# Side-chain requirements of a nanobody interface with ribosomal protein L7

A surface that mixes small apolar residues with charges of both signs poses a difficult chemical problem, because a binder must cover the apolar groups without stranding a charge away from water. The site examined here, on 50S ribosomal protein L7 from the Terrabacteria group, was of this kind. It comprised an alanine-rich helical face bordered by lysine and glutamate, together with a strand and its adjoining loops.

Target sequence: MSKHVPERMCVACRRRRPKGELLRLLLTTAGVEIDPTGKKPGRGAYVCKDSPECWEEKKLRRFAKGQAKALSEALRAFFA

Starting nanobody (VHH) sequence: EVQLVESGGGLVQAGGSLRLSCVASGIGASLDLMAWYRQPPGNERDWVATIVGDKTYEADSVKGRFTVSRDNAKNTLYLQMNSLEPEDTATYYCWDIRRSIWGQGTLVTVSS

Folding the sequences together gives this model.
Amino acid sequence: MSKHVPERMCVACRRRRPKGELLRLLLTTAGVEIDPTGKKPGRGAYVCKDSPECWEEKKLRRFAKGQAKALSEALRAFFA
Amino acid sequence: EVQLVESGGGLVQAGGSLRLSCVASGIGASLDLMAWYRQPPGNERDWVATIVGDKTYEADSVKGRFTVSRDNAKNTLYLQMNSLEPEDTATYYCWDIRRSIWGQGTLVTVSS
């Protein structure tokens, strides 16, 4: 019998995963803020912690628009 | 524990310039993954610029006018703001992305 584990969808690869396997991104008017604690108020989205292909600029472009390149590089540095 | 302190805000005429500073202190402080955000009066906090290693990225609304730099010897991140417009009026915050730490902010008011 499986235990309930909250799941969220990665904005890059669209897979549903346990929330602990995802990094929360906080949406702002002009862009996206990385929310490592997961506790900041506001609209959230999620991206995989363990999949570098999910941090590629092209995968993030629909979500992050003009910030996609900055977010891509920030995620790569964050997880390095 | 890392702390961030912004300074350099003030009142400036449209078309003018200001240089903001963000001094990082504490054990483990590092400036290799930082950002500037701003909060206009009555509005949400918005992204301004990000620095990752030696590369910088700016929001379209400030591109060409704002420049991010740092001085690692002084543990200080800078935001050079040129050609300021009234729409740039906001409290400016530096943000340590790795540690999820904000400074207390410095107010910039641009008068027309």

Residues were numbered sequentially along each chain, not by an antibody scheme. Each variant was made from, and compared with, the best design then available, termed the template. All structures and changes in binding were computed by a model rather than measured.

## CDR3 against the target's strand and loop

The mutation W95D, in CDR3, was flagged as probably binding more tightly than the starting design. Trp95 had rested against the target's Lys40, whereas Asp95 formed a salt bridge with it, and the binder's Trp102 moved its contact from the target's Glu33 to the same lysine. The new charge pair apparently outweighed the cost of placing a carboxylate near Glu33. This variant became the template.

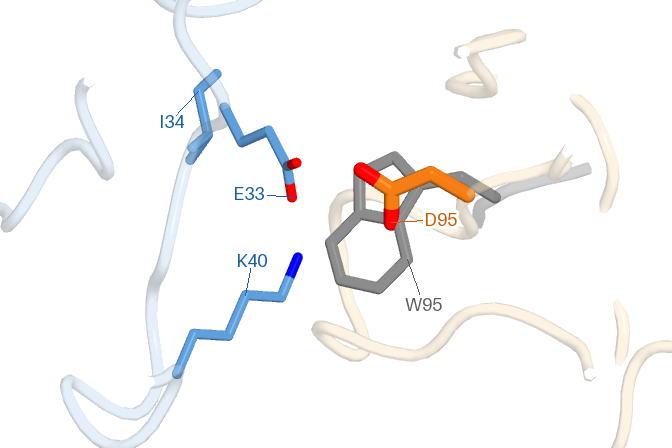
W95D is shown with the old side chain in gray, the new one in orange, and target residues Glu33, Ile34 and Lys40 in blue. Only one of the repeated predictions is pictured each time, with dashes for its possible hydrogen bonds; the description keeps to bonds found in a majority of the models.

Incorporating I97F, also in CDR3, was predicted to leave affinity about the same. Ile97 had touched the target's Ile34, and the larger phenylalanine also reached Glu33 and Ala74. In the framework, Tyr37 gained packing against the target's Val32, and Arg45 gained backbone hydrogen bonds to its Thr29. The contacts did not explain why these additions brought no benefit, and Ile97 was retained.

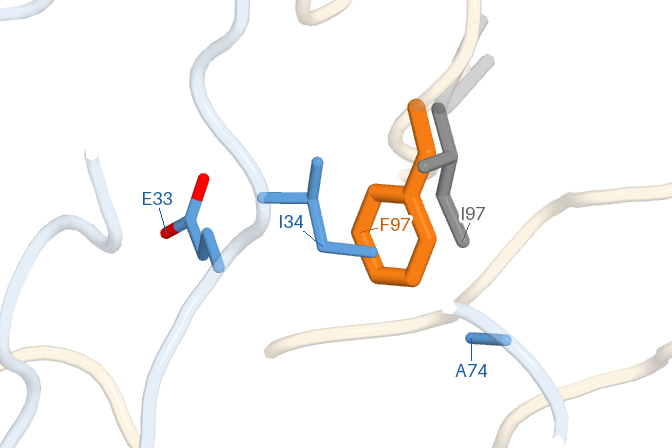
I97F is shown with target residues Glu33, Ile34 and Ala74.

Put simply, D95S made the modelled nanobody hold the target far less tightly. Serine removed the charge that had paired with the target's Lys40, and the complex could no longer be predicted reliably. Any relief of repulsion from the target's Glu33 seemed a poor exchange for the salt bridge, so Asp95 stayed.

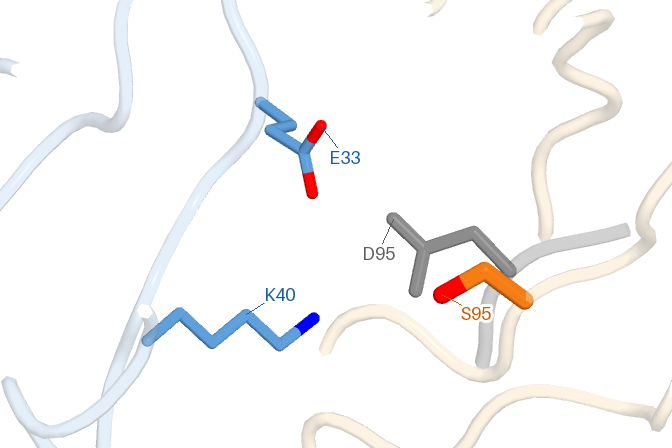
D95S appears beside the target's Glu33 and Lys40.

The CDR3 mutation S100L was predicted to bind far more loosely than the template and was discarded. In the template, Ser100 had hydrogen-bonded to the target's Asp35 and lain against Pro36, but the variant yielded no dependable binding geometry. A bulky side chain unable to form hydrogen bonds may have been difficult to accommodate against this loop.

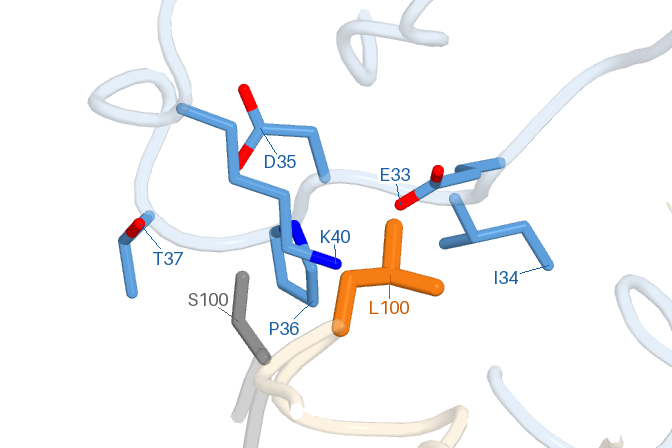
S100L is overlaid on the template's pose, with target residues Glu33 to Thr37 and Lys40.

## CDR1 and CDR2 against the helix

Introducing L33A into CDR1 was expected to reduce affinity sharply. Leu33 had covered the target's Ala74, Ala77 and Phe78, whereas alanine only grazed Ala77. Contacts appeared elsewhere: the binder's Lys55 formed a salt bridge with the target's Glu73, Ser100 hydrogen-bonded to the target backbone at Ile34, and Trp102 met the target's Glu33. These apparently could not compensate for uncovering the hydrophobic patch, and leucine was kept.

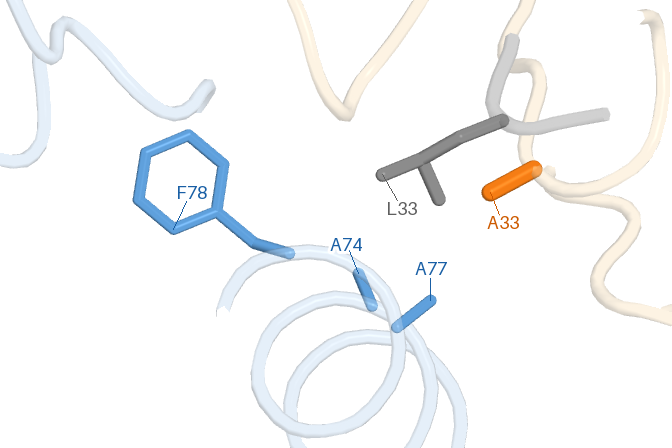
L33A is shown against the target's Ala74, Ala77 and Phe78.

With L33V, the nanobody was predicted to stick much less tightly, and the template was unchanged. No reliable arrangement replaced the leucine's contacts with the helix. Valine is hydrophobic but shorter, and branches closer to the backbone, which suggested that apolar character was insufficient without reach.

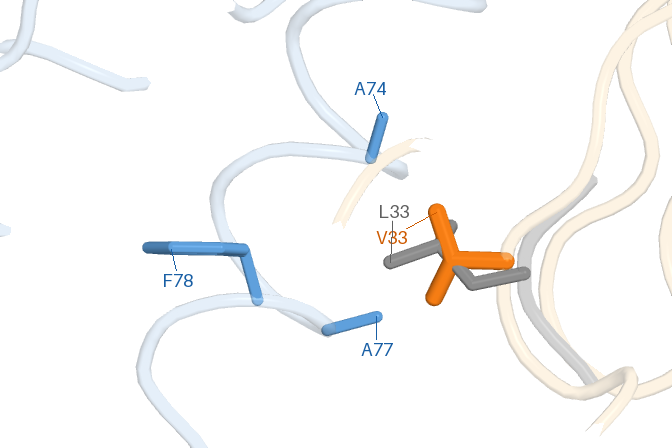
L33V is drawn with target residues Ala74, Ala77 and Phe78.

The variant L33Y emerged as probably far looser than the template and was set aside. The model could not place it with confidence, perhaps because a rigid phenolic ring did not fit where leucine had met the helix. Together, the three substitutions implied that this patch selected for both size and shape.

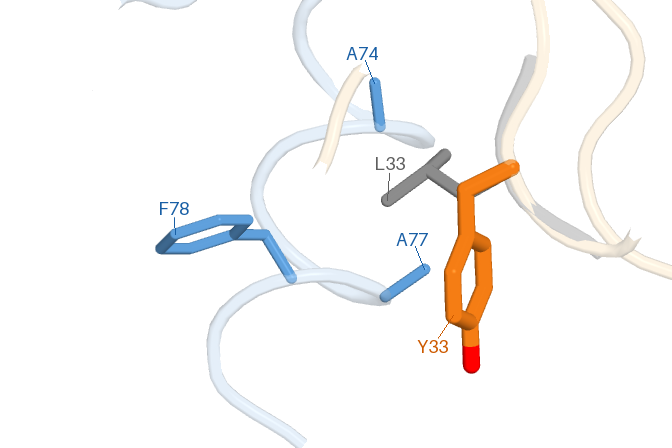
L33Y is superimposed on the template's pose beside the target's Ala74, Ala77 and Phe78.

Incorporating Y57L in CDR2 lowered the predicted affinity greatly, and the mutation was not kept. Tyr57 had lain across the target's Lys69, Ala70 and Glu73, whereas the variant's position was uncertain. A flat ring can cover both an alanine and the methylene groups of its charged neighbours, which branched leucine presumably did less well.

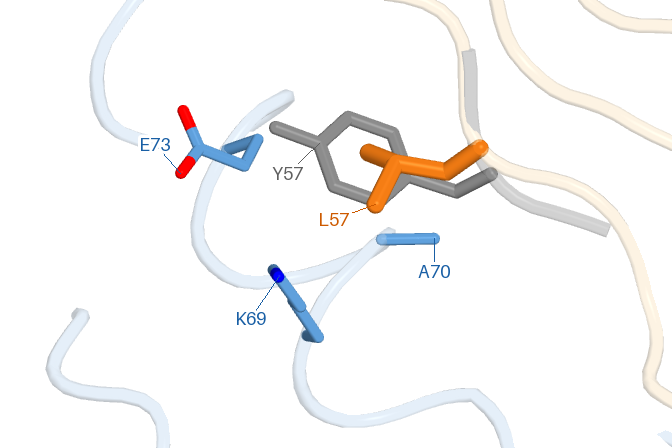
Y57L appears with the target's Lys69, Ala70 and Glu73.

In plain terms, the CDR2 mutation T50L left the modelled nanobody sticking much as before. Thr50 had made only glancing contact with the target's Ala70, while leucine settled against both Ala70 and Ala74. The binder's Arg45 also gained a main-chain hydrogen bond with the target's Thr29. Added contacts again failed to account for the outcome, and the template kept threonine.

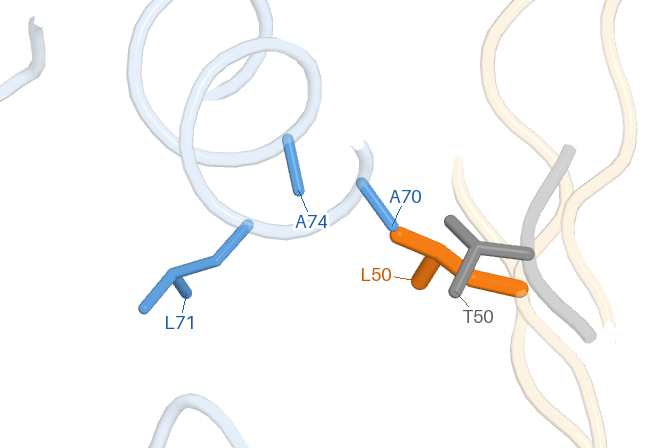
T50L is shown near target residues Ala70, Leu71 and Ala74.

## CDR3 between loop and helix

The mutation S100G was flagged as probably tighter than the template and was carried forward. Glycine gave up serine's contacts with the target's Asp35 and Pro36, but its backbone formed a hydrogen bond to Lys40. Read alongside S100L, this suggested that minimal bulk or greater backbone freedom suited the position better than a side-chain contact.

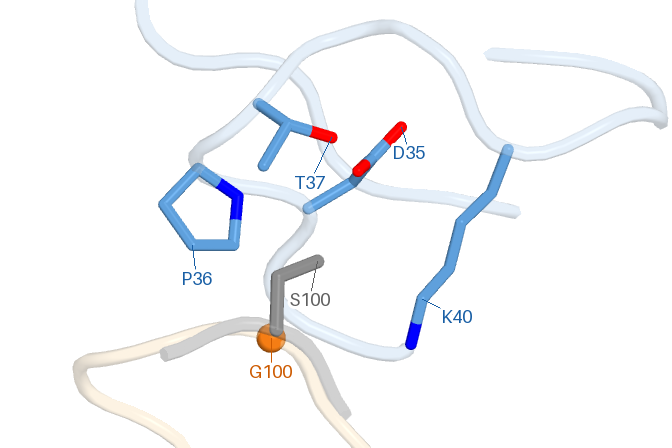
S100G is drawn with the target's Asp35, Pro36, Thr37 and Lys40.

Introducing R98G was expected to cause a large loss of affinity, so it was rejected. Arg98 had hydrogen-bonded to the target backbone at Ala77, and without it no trustworthy complex emerged. Carbonyl groups near the end of a helix often lack partners, so the arginine may have anchored CDR3 there, although added flexibility could also have contributed.

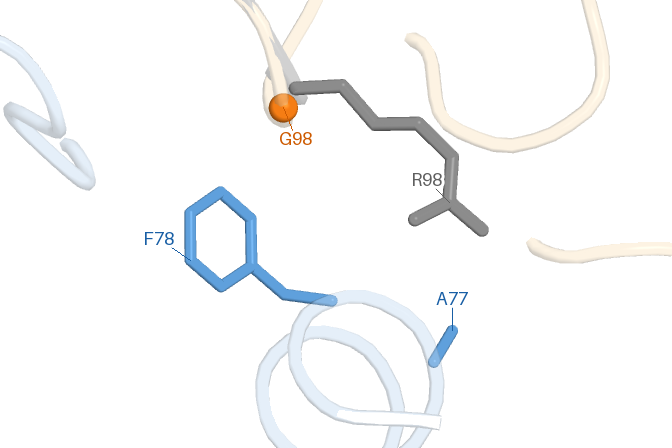
R98G is overlaid on the template's pose next to the target's Ala77 and Phe78.

The neighbouring mutation R99I left the computed grip on the target essentially as it had been. Arginine and isoleucine alike only brushed the target's Pro36 and Thr37, so this side chain probably contributed little to the interface. The mutation was not adopted.

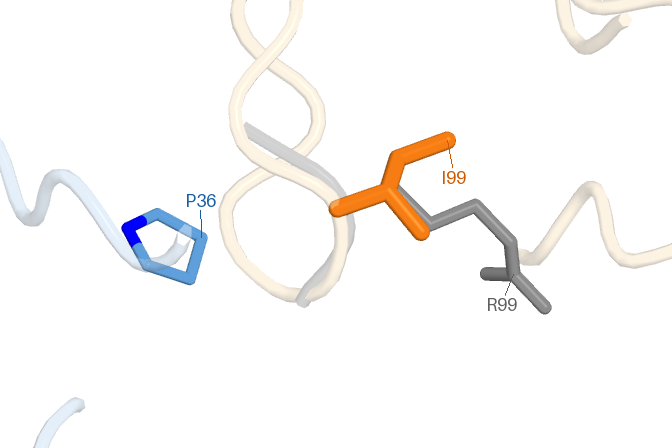
R99I is shown beside the target's Pro36.

## The helical face and its charged surroundings

The variant combining T50I and Y57F in CDR2 was predicted to bind more tightly than the template, which it replaced. Ile50 turned a marginal contact with the target's Ala70 into packing, while Phe57 preserved the ring's contacts with Lys69, Ala70 and Glu73. The binder's Trp47 gained packing and a hydrogen bond to the target backbone at Ala30, and its Lys55 paired with the target's Glu73. A more apolar surface plausibly suited the helix, but neither mutation was tested alone, so neither could be credited individually.

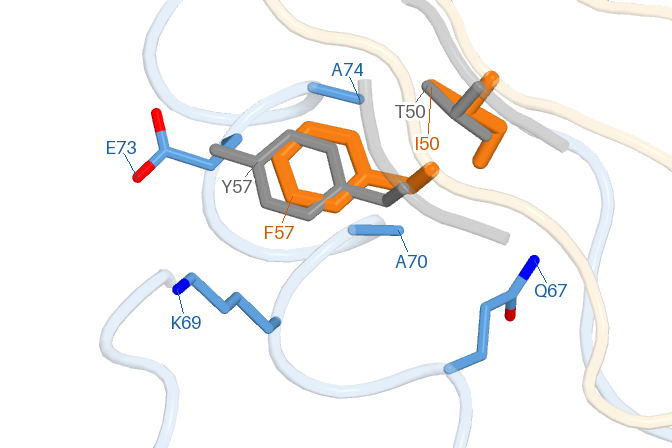
T50I and Y57F are shown with target residues Gln67, Lys69, Ala70, Glu73 and Ala74.

Incorporating R98V in CDR3 reduced the predicted affinity severely, and arginine remained. Valine's side chain could not supply the hydrogen bond to the target's Ala77, and the binding mode was left unresolved. Since flexible glycine and constrained valine both fared badly, the loss of arginine's long, polar side chain was the likelier common cause.

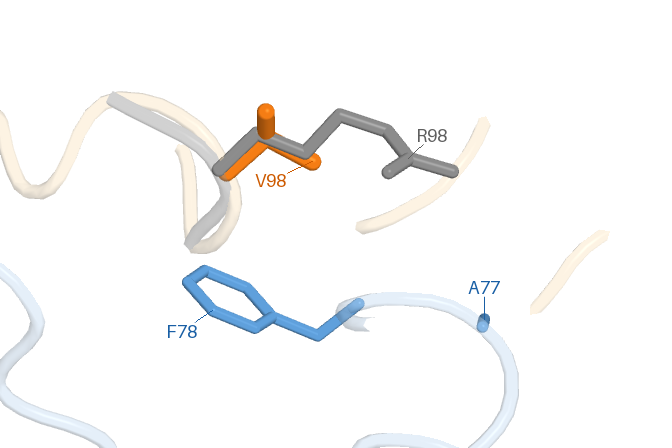
R98V is superimposed on the template's pose with the target's Ala77 and Phe78.

Put simply, F57R made the nanobody adhere far less tightly in the model, and it was dropped. Phe57 had spanned the target's Lys69, Ala70 and Glu73, but the arginine variant had no convincing placement. Although arginine might have paired with Glu73, it also risked repulsion from Lys69 and, like leucine, lacked the aromatic ring that this position appeared to need.

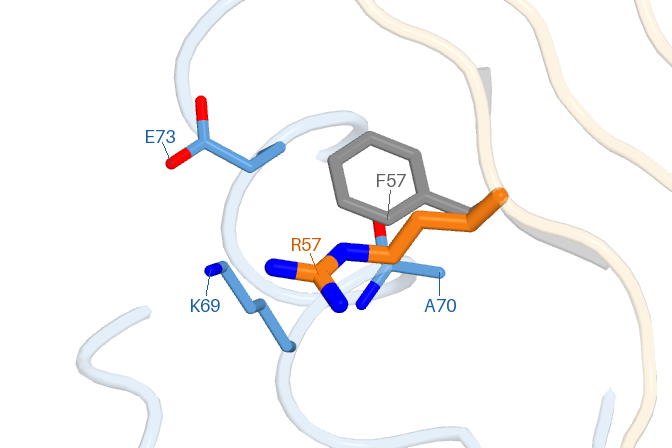
F57R is drawn against the target's Lys69, Ala70 and Glu73.

The CDR3 pair D95K and I97T was flagged as probably far looser than the template and was not retained. Asp95 had bridged to the target's Lys40 and Ile97 had contacted its Ile34, whereas the variant gave no reliable structure of the complex. Charge reversal beside Lys40 was a plausible cause, consistent with D95S, but its effect could not be separated from that of the smaller, more polar threonine.

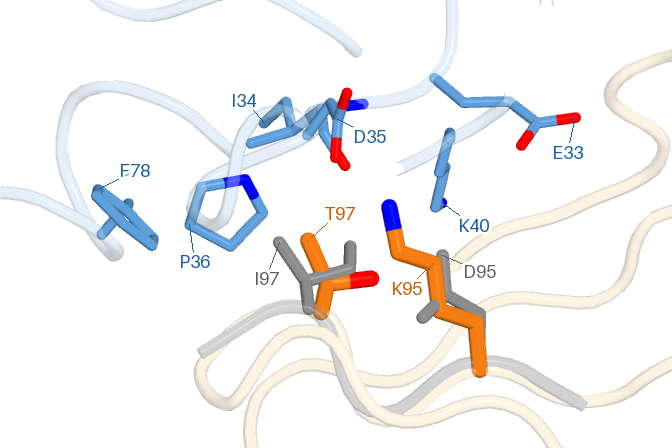
D95K and I97T are overlaid on the template's pose, with target residues including Glu33, Ile34, Lys40 and Phe78.

## The interface as a whole

The best design carried T50I, Y57F, W95D and S100G. Its interface was modelled with confidence, and its predicted binding was far stronger than that of the starting nanobody.

Final sequence: EVQLVESGGGLVQAGGSLRLSCVASGIGASLDLMAWYRQPPGNERDWVAIIVGDKTFEADSVKGRFTVSRDNAKNTLYLQMNSLEPEDTATYYCDDIRRGIWGQGTLVTVSS

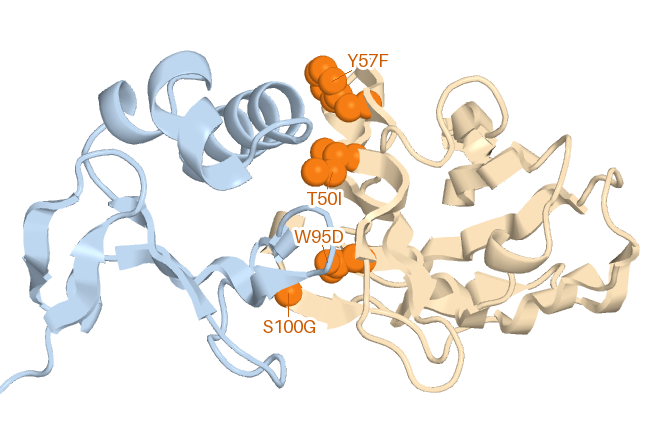
The whole final complex is shown with the target in pale blue, the binder in pale orange, and side chains that differ from the start as orange spheres.

Along the target's helix, the predictions favored leucine at binder position 33 to cover Ala74, Ala77 and Phe78, an aromatic ring at 57 to span Lys69, Ala70 and Glu73, and arginine at 98 to reach the backbone of Ala77. Phenylalanine at 57 was favored in combination with isoleucine at 50. Beside the target's Lys40 and its loop, they favored aspartate at binder position 95 and glycine at 100, although the glycine's hydrogen bond was not evident in the final complex.

The predictions argued against shortening Leu33 or enlarging it to tyrosine, removing the ring at 57, losing the negative charge at 95 to serine, truncating Arg98, and adding bulk at 100. Position 99 tolerated an apolar replacement, while phenylalanine at 97 and leucine at 50 added contacts without predicted benefit. The modelled site thus rewarded matched shape and charge at a few positions more than it rewarded additional contact.